Designing a nanobody against the RelE toxin

The target is RelE from Nocardiopsaceae, the mRNA-degrading endonuclease of a RelBE toxin-antitoxin system. The site is a mostly helical surface bordered by a strand near the N-terminus. All structures and binding outcomes here are computed predictions, not measurements.

Target sequence: MRPITLEPLARRQIQELPATEADEVATALLSLASADDPTLEVDPYMPGGVGPIPYHGVLLTARVEAVVTLYVDHVRVVAVRPRT

Starting nanobody, numbered sequentially along the chain: EVQLVESGGGLVQPGGSLRLSCAASGFTFDKSSNSWVRQAPGKGLEWIGRIYDDDTTKYNPSLKSLVTISRDNSKNTLYLQMNSLRAEDTATYYCARFEFGEDTLTMIWGQGTTVTVSS

Computed backbone of the complex, before any changes:
Amino acid sequence: MRPITLEPLARRQIQELPATEADEVATALLSLASADDPTLEVDPYMPGGVGPIPYHGVLLTARVEAVVTLYVDHVRVVAVRPRT
Amino acid sequence: EVQLVESGGGLVQPGGSLRLSCAASGFTFDKSSNSWVRQAPGKGLEWIGRIYDDDTTKYNPSLKSLVTISRDNSKNTLYLQMNSLRAEDTATYYCARFEFGEDTLTMIWGQGTTVTVSS
Repeated sequence: MRPITLEPLARRQIQELPATEADEVATALLSLASADDPTLEVDPYMPGGVGPIPYHGVLLTARVEAVVTLYVDHVRVVAVRPRT
Repeated sequence: EVQLVESGGGLVQPGGSLRLSCAASGFTFDKSSNSWVRQAPGKGLEWIGRIYDDDTTKYNPSLKSLVTISRDNSKNTLYLQMNSLRAEDTATYYCARFEFGEDTLTMIWGQGTTVTVSS
């Protein structure tokens, strides 16, 4: 599994979530970090990206979205917020 | 070293019940929060629920009626009771420990135990 790092904004946003939503997004991030091809698990944030890492995407769960940057060797979480 | 080992999986018929166990070592079990997650074939991980150090529990709302999480601190063991099982509950079940650090998410989980719900 790839390591998962949090930008300070994402850390604060997770702290503001209800515990069930924080656990939901943590589980989705684990699935993403364990995937063979994480780019298939997110919606593109910057479509048409050509070339290699990093890849920018939005990870969606039932109640939460996470903006992520996918590196070869880790996942970086940029922001986390409830879905409207 | 921190270890989590799941057991109790197997084949059950639809409508059946099953209790999974998670043996924990290498940390202070009664002072920790622990979670259950599952992964159906070809799908991502799905959060089931969490038990906290004061024994309160929180559940995925879509699963709340089917599952109960408990623990026995004298045995360092976490349990997942599942009832009214359906074919869609076929998955590998993991116990997990998630911690949000200052700039990291730390996860420890076991090898999992497989539950198959089939006629």

At the start, the binder's CDR3 loop pairs with the backbone of target Ile4 and Leu6 and covers a hydrophobic patch around target Ile14, Ala26, Leu29 and Leu30. The binder's framework rests on the same helical surface, and its Arg50, in CDR2, forms a salt bridge with target Asp23. Each variant is compared with its parent, the best design so far.

Is Phe98→His with Gly101→Gln a gain, a loss or neutral for binding? A predicted loss. In the parent's CDR3, Phe98 lies against target Ala26 and Leu30, and the backbone of Gly101 hydrogen-bonds to target Arg11. The variant cannot be placed reliably. Polar histidine may suit the patch poorly, but either mutation could be responsible.

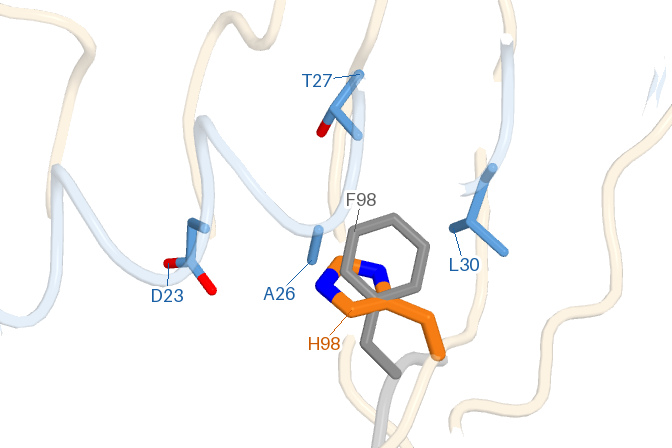
Phe98→His near target Ala26 and Leu30, with the old side chain gray, the new one orange and target residues blue. Here and below, any dashes link polar atoms that lie close in one sampled model; the text goes by what most predictions agree on, which may be fewer bonds.

What does Gly101→Thr alone do to binding? It impairs predicted binding. The model gives no dependable pose, so the fate of the bond to target Arg11 is unknown and the loss is unexplained.

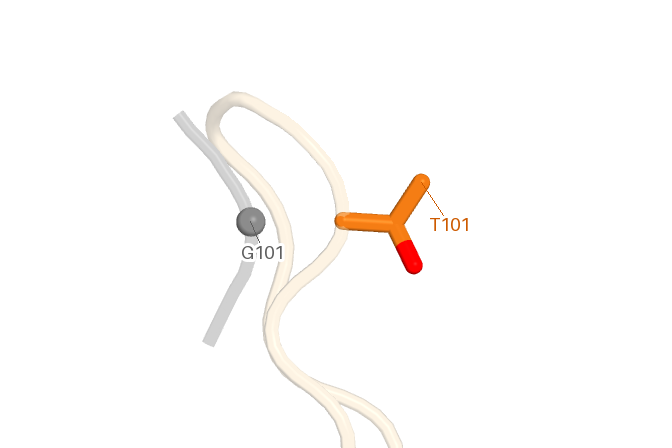
Gly101→Thr, with no target residue close enough to draw.

Do Phe98→Leu, Phe100→Gly, Asp103→Ala and Leu105→Ile enhance affinity? No, predicted affinity is greatly diminished. The parent's Phe100 covers target Ile14 and Ala26, while its Asp103 and Leu105 pair with the target strand. No reliable complex emerges, perhaps because removing two aromatic rings leaves too little to cover the patch.

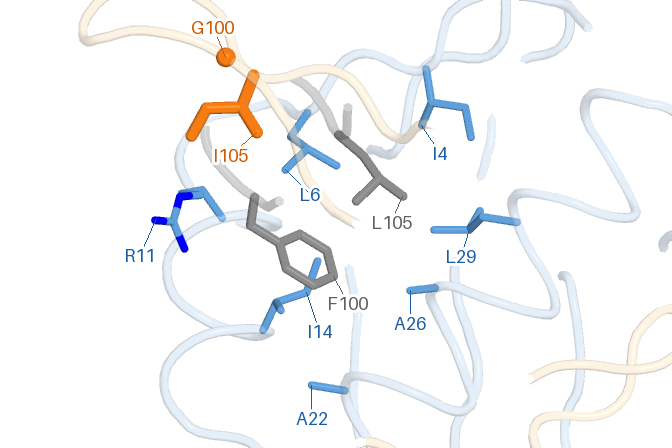
Leu105→Ile and Phe100→Gly, overlaid on the parent's pose, near target Ile4, Ile14 and Ala26.

Does Lys58→Leu with Glu102→Asp reduce affinity? No, it raises predicted affinity, and this variant becomes the parent. In CDR2, Lys58 contacts target Thr20, whereas Leu58 also reaches target Ala19. Leucine plausibly suits these small, methyl-bearing residues. Binder position 102 only grazes target Arg11 before and after, though its share cannot be separated.

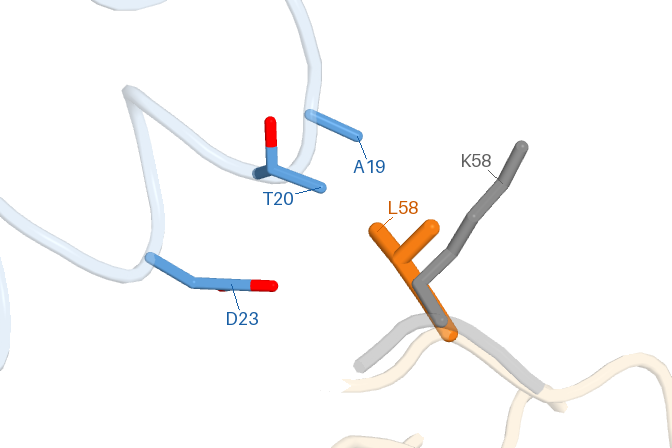
Lys58→Leu beside target Ala19, Thr20 and Asp23.

Is Thr106→Ser a gain, a loss or neutral? A predicted gain, and it is kept. In CDR3, Thr106 makes no lasting target contact, and the smaller serine just brushes target Leu30. So faint a contact hardly explains the improvement.

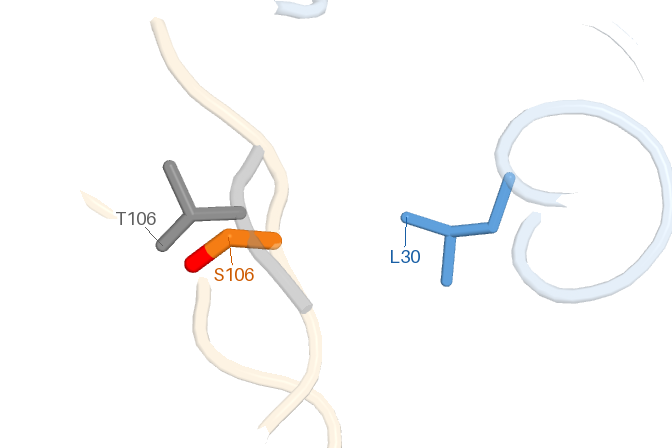
Thr106→Ser beside target Leu30.

What do Arg50→Tyr, Tyr59→His, Phe98→Lys and Phe100→Leu do to binding? They severely impair predicted binding, leaving the pose uncertain. Tyrosine cannot keep the salt bridge to target Asp23, lysine brings charge toward target Leu30, and leucine replaces a ring lying against target Leu6, Arg11 and Ile14. Any of these could hurt. The parent's Tyr59 only skims target Thr20.

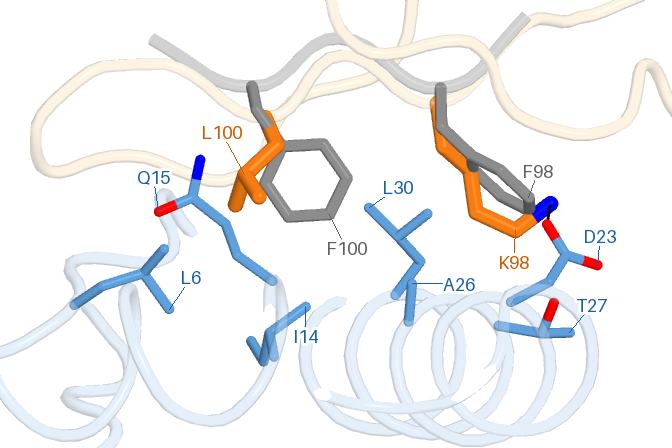
Phe98→Lys and Phe100→Leu near target Ile14, Asp23 and Leu30.

Does Asp103→Ile with Leu105→Phe show enhanced affinity over the parent? No, modelled affinity is diminished. Both backbone bonds to the target strand survive, but Phe105 lacks leucine's contact with target Leu30. Nearby contacts are gained and lost, and framework Leu45 gives up its hydrogen bond to target Ser31. The bulkier ring may seat the loop less well.

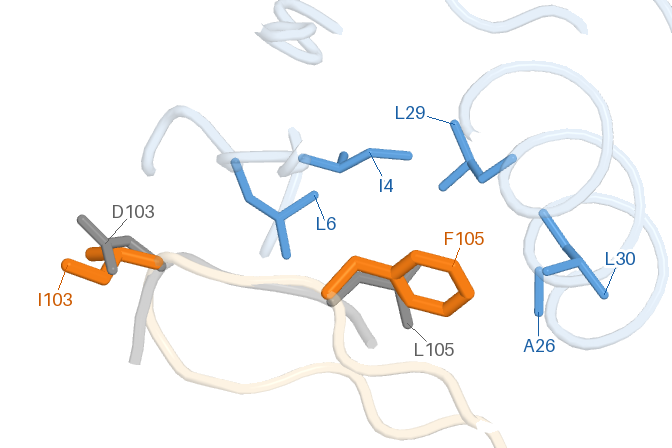
Leu105→Phe and Asp103→Ile near target Ile4, Leu6 and Leu30.

Does Phe100→Trp with Asp103→Thr reduce affinity? No, computed affinity rises, and both mutations carry forward. Trp100 keeps target Leu6 and Ile14 and trades packing against target Arg11 for Val25, Ala26 and Leu29. The larger ring probably fills the hydrophobic space between strand and helices better. Thr103 preserves the backbone bond to target Leu6 and may also contribute.

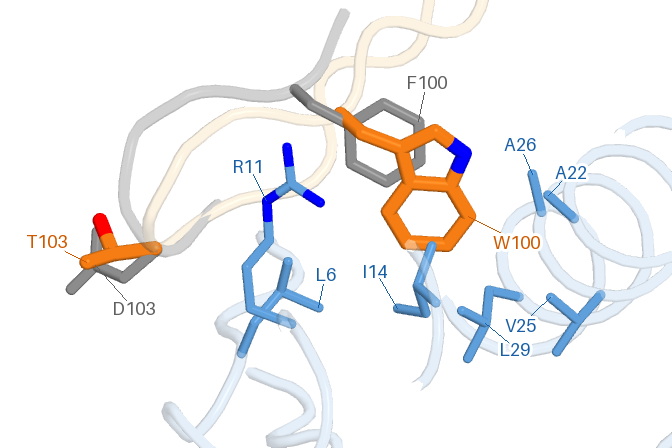
Phe100→Trp and Asp103→Thr among target Leu6, Ile14, Val25, Ala26 and Leu29.

Is Trp100→Asp with Asp102→Trp a gain, a loss or neutral? A large predicted loss. Asp100 holds none of tryptophan's contacts. The new Trp102 takes over target Ile14 and Ala26 and bonds to target Arg11 in place of binder Gly101. It covers less of the patch, so the relocated ring seems a poor substitute.

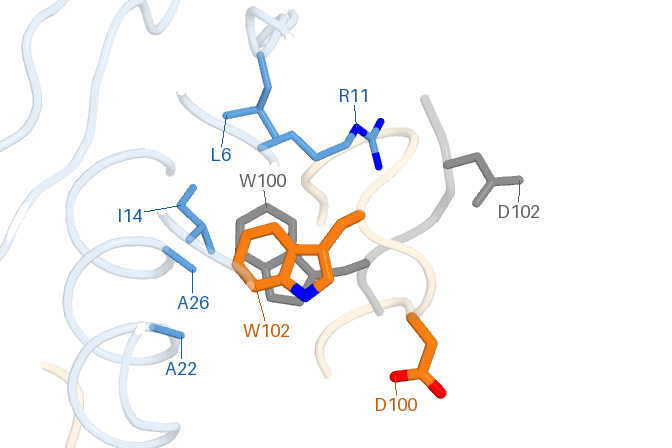
Trp100→Asp and Asp102→Trp near target Arg11, Ile14 and Ala26, with the parent overlaid on the new pose.

What does Gly101→Tyr with Asp102→Gly do to binding? It sharply impairs predicted binding. The parent's Gly101 bonds to target Arg11, while its Asp102 lightly touches target Leu6 and Arg11. The variant has no trustworthy pose. Adding bulk and moving the flexible glycine may reshape the loop.

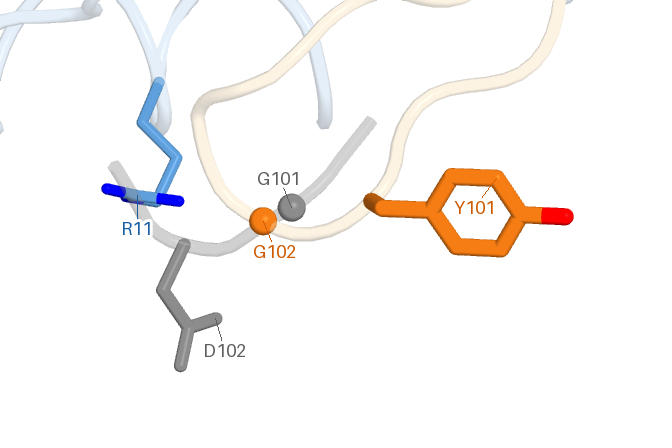
Asp102→Gly and Gly101→Tyr beside target Arg11.

Does Trp100→Phe with Thr104→Glu enhance affinity? No, expected affinity is much diminished. Phe100 keeps target Ile14 and Ala26 and picks up target Arg11 and Ala22, but loses target Leu6, Val25 and Leu29. Glu104 skims the target strand as threonine does. The smaller ring, the added charge or both may be to blame.

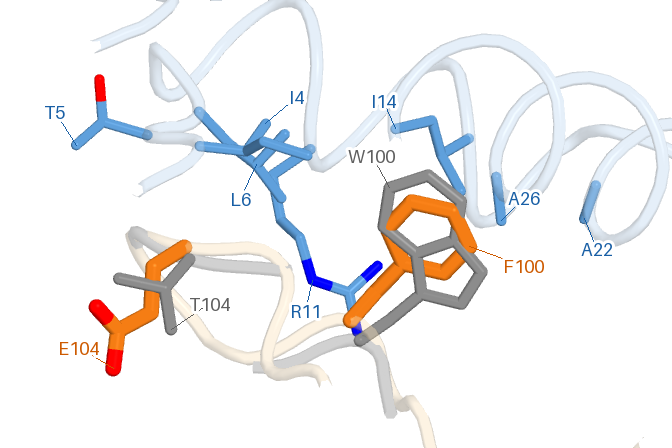
Trp100→Phe and Thr104→Glu near target Thr5, Leu6, Ile14 and Ala26.

Does Gly101→Ser with Asp102→Asn reduce affinity? Yes, it reduces predicted affinity. Ser101 loses the backbone bond to target Arg11, and Asn102 removes a negative charge near that arginine. Binder Trp100 also slips off target Val25. A looser hold on the arginine is a plausible cause.

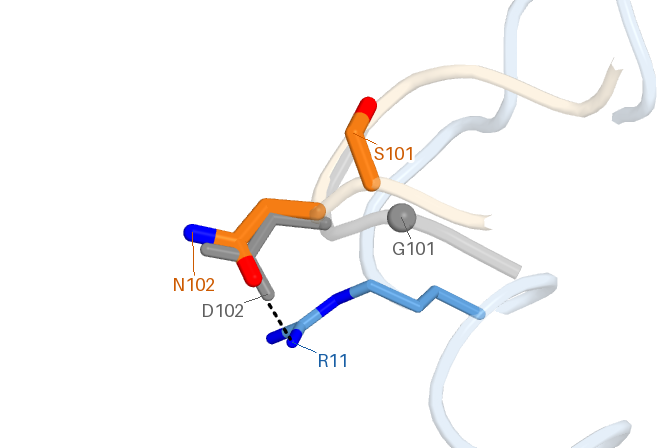
Gly101→Ser and Asp102→Asn beside target Arg11.

Are Ser32→Tyr, Tyr52→Glu, Gly101→Thr and Met107→Ala together a gain, a loss or neutral? A predicted gain, and all four enter the parent. Position 32 in CDR1 stays off the target, and position 52 in CDR2 loses faint contacts with target Ala19 and Asp23. Thr101 keeps the backbone bond to target Arg11, while Ala107 releases target Met1 and Ile4 but retains Leu30.

Elsewhere, binder Leu45 regains its bond to target Ser31, and binder Leu105 again reaches target Leu30. The smaller alanine may let the binder settle differently, but no single mutation can take the credit. Gly101→Thr is unfavorable alone in the starting design, so either its effect depends on context or the other mutations outweigh it.

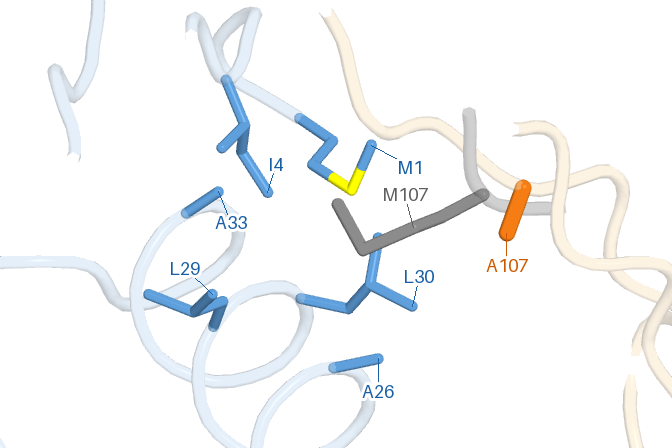
Met107→Ala near target Met1, Ile4 and Leu30.

What does Lys31→Asp with Glu99→Ile do to binding? It leaves predicted binding about the same, and the parent stays. These CDR1 and CDR3 positions make no steady target contact before or after, which probably explains why their charges matter little.

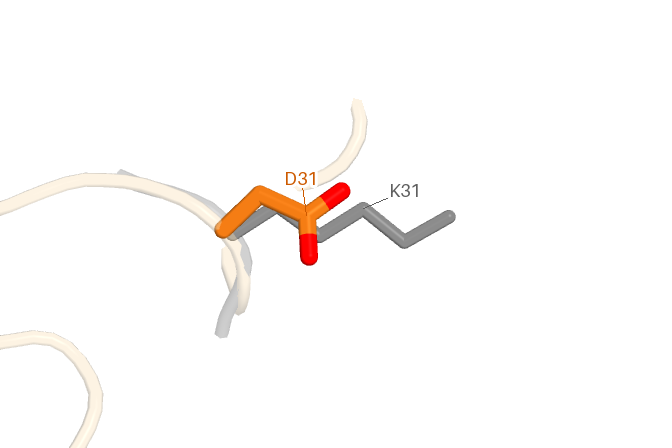
Lys31→Asp, with no target residue near enough to show.

Does Glu99→Ile with Thr104→Gln enhance affinity? No, modelled affinity is comparable, and neither is kept. Ile99 stays clear of the target, and Gln104, like threonine, only brushes target Ile4, Thr5 and Leu6.

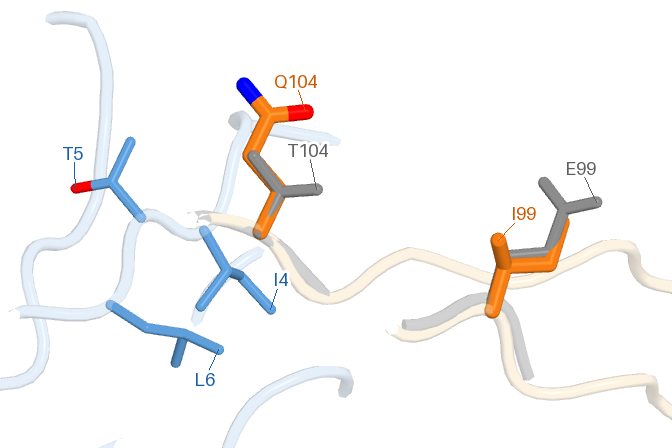
Thr104→Gln and Glu99→Ile with target Ile4, Thr5 and Leu6.

Does Phe98→Lys with Trp100→Tyr reduce affinity? Yes, predicted affinity falls. Lys98 keeps target Ala26 and Leu30 and adds a salt bridge to target Asp23, while Tyr100 loses target Ala26. The new ion pair apparently fails to repay the reduced aromatic packing or the cost of taking a charge out of water.

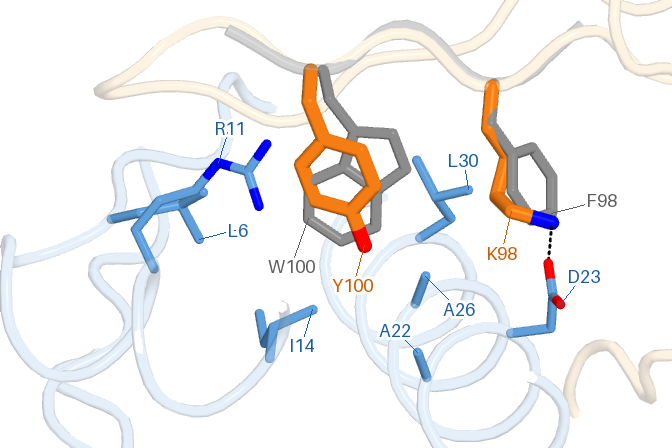
Trp100→Tyr and Phe98→Lys near target Ile14, Asp23, Ala26 and Leu30.

Are Arg50→Leu, Phe98→Asn, Leu105→Arg and Ser106→Gly a gain, a loss or neutral? A large predicted loss, with no dependable pose. Leucine cannot form the salt bridge to target Asp23, and polar or charged groups replace side chains covering target Ile4, Ala26, Leu29 and Leu30. Both changes are likely costly, whereas the parent's Ser106 scarcely meets the target.

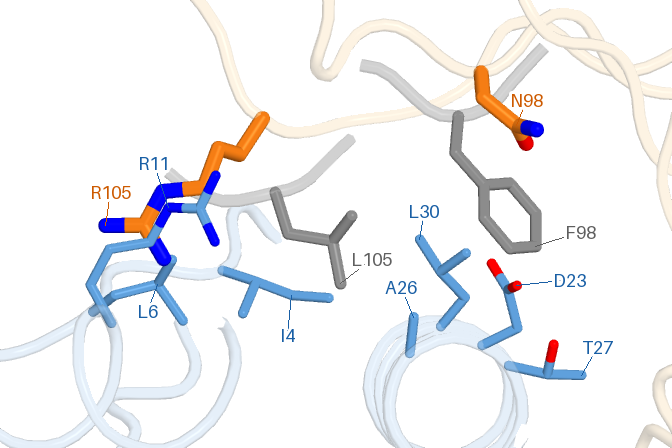
Leu105→Arg and Phe98→Asn, overlaid on the parent's pose, near target Ile4, Ala26 and Leu30.

What does Ser33→Ile do to binding? Computed binding is essentially unchanged, so it is not kept. This CDR1 position has no stable target contact in either form. Binder Trp47 gains a hydrogen bond to target Asp23, and binder Phe98 reaches target Asp23 and Thr27, without evident benefit.

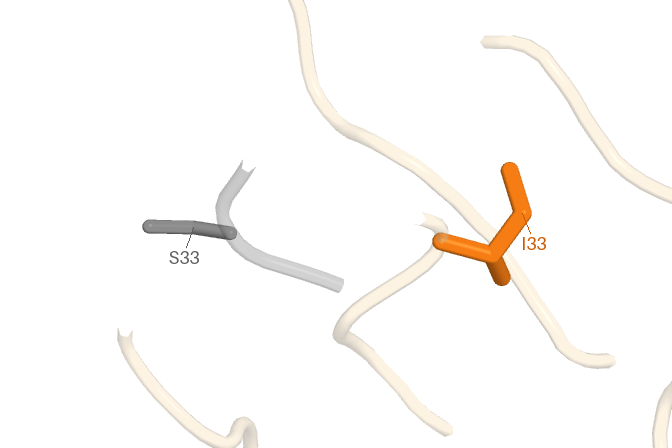
Ser33→Ile, with the parent overlaid on the new pose and no target residue close enough to draw.

Do Asp53→Pro, Glu99→Ile, Trp100→Phe and Ser106→Leu enhance affinity? No, predicted affinity is diminished. Binder positions 53 and 99 remain off the target, Leu106 loses light contacts with target Met1 and Leu30, and Phe100 touches the same residues as tryptophan. The contacts offer no clear cause, though a smaller ring may fill the space less fully.

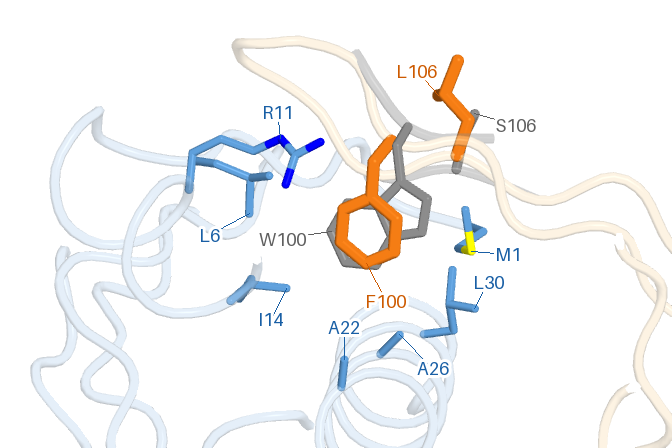
Trp100→Phe and Ser106→Leu near target Leu6, Ile14, Ala26 and Leu30.

Which design is best overall? It carries Ser32→Tyr, Tyr52→Glu, Lys58→Leu, Phe100→Trp, Gly101→Thr, Glu102→Asp, Asp103→Thr, Thr106→Ser and Met107→Ala. Its interface is modelled with confidence, and it is predicted to bind far better than the start.

Final sequence: EVQLVESGGGLVQPGGSLRLSCAASGFTFDKYSNSWVRQAPGKGLEWIGRIEDDDTTLYNPSLKSLVTISRDNSKNTLYLQMNSLRAEDTATYYCARFEWTDTTLSAIWGQGTTVTVSS

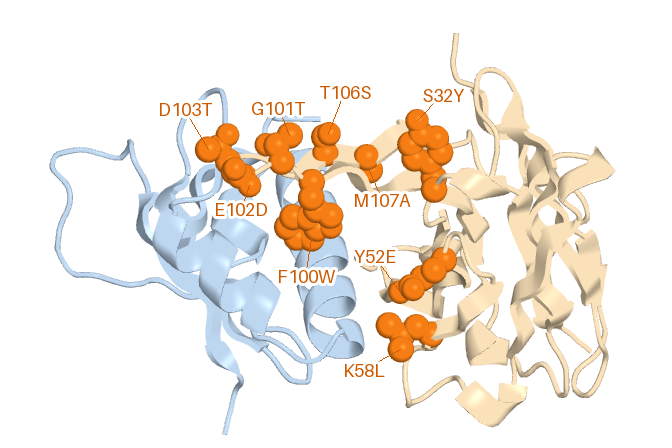
The final complex, with the target pale blue, the binder pale orange and side chains that differ from the start as orange spheres.

What does this target want from a binder? The predictions favor a CDR3 that covers the hydrophobic patch with phenylalanine at 98, tryptophan at 100 and leucine at 105. They also favor backbone hydrogen bonds from binder positions 101, 103 and 105 to target Arg11, Leu6 and Ile4, respectively, which more than one side chain can support. Serine is preferred over threonine at binder position 106, and alanine suffices at 107.

Outside that loop, the favored binder pairs its Arg50 with target Asp23, sets its Leu58 against target Ala19 and Thr20, and keeps framework Val37, Leu45, Trp47 and Trp109 on the helical surface. Though mostly drawn from combined mutations, the predictions argue against polar or charged residues at binder positions 98 and 105, anything smaller than tryptophan at 100, bulky residues at 101, and removing the charge at 50 or 102.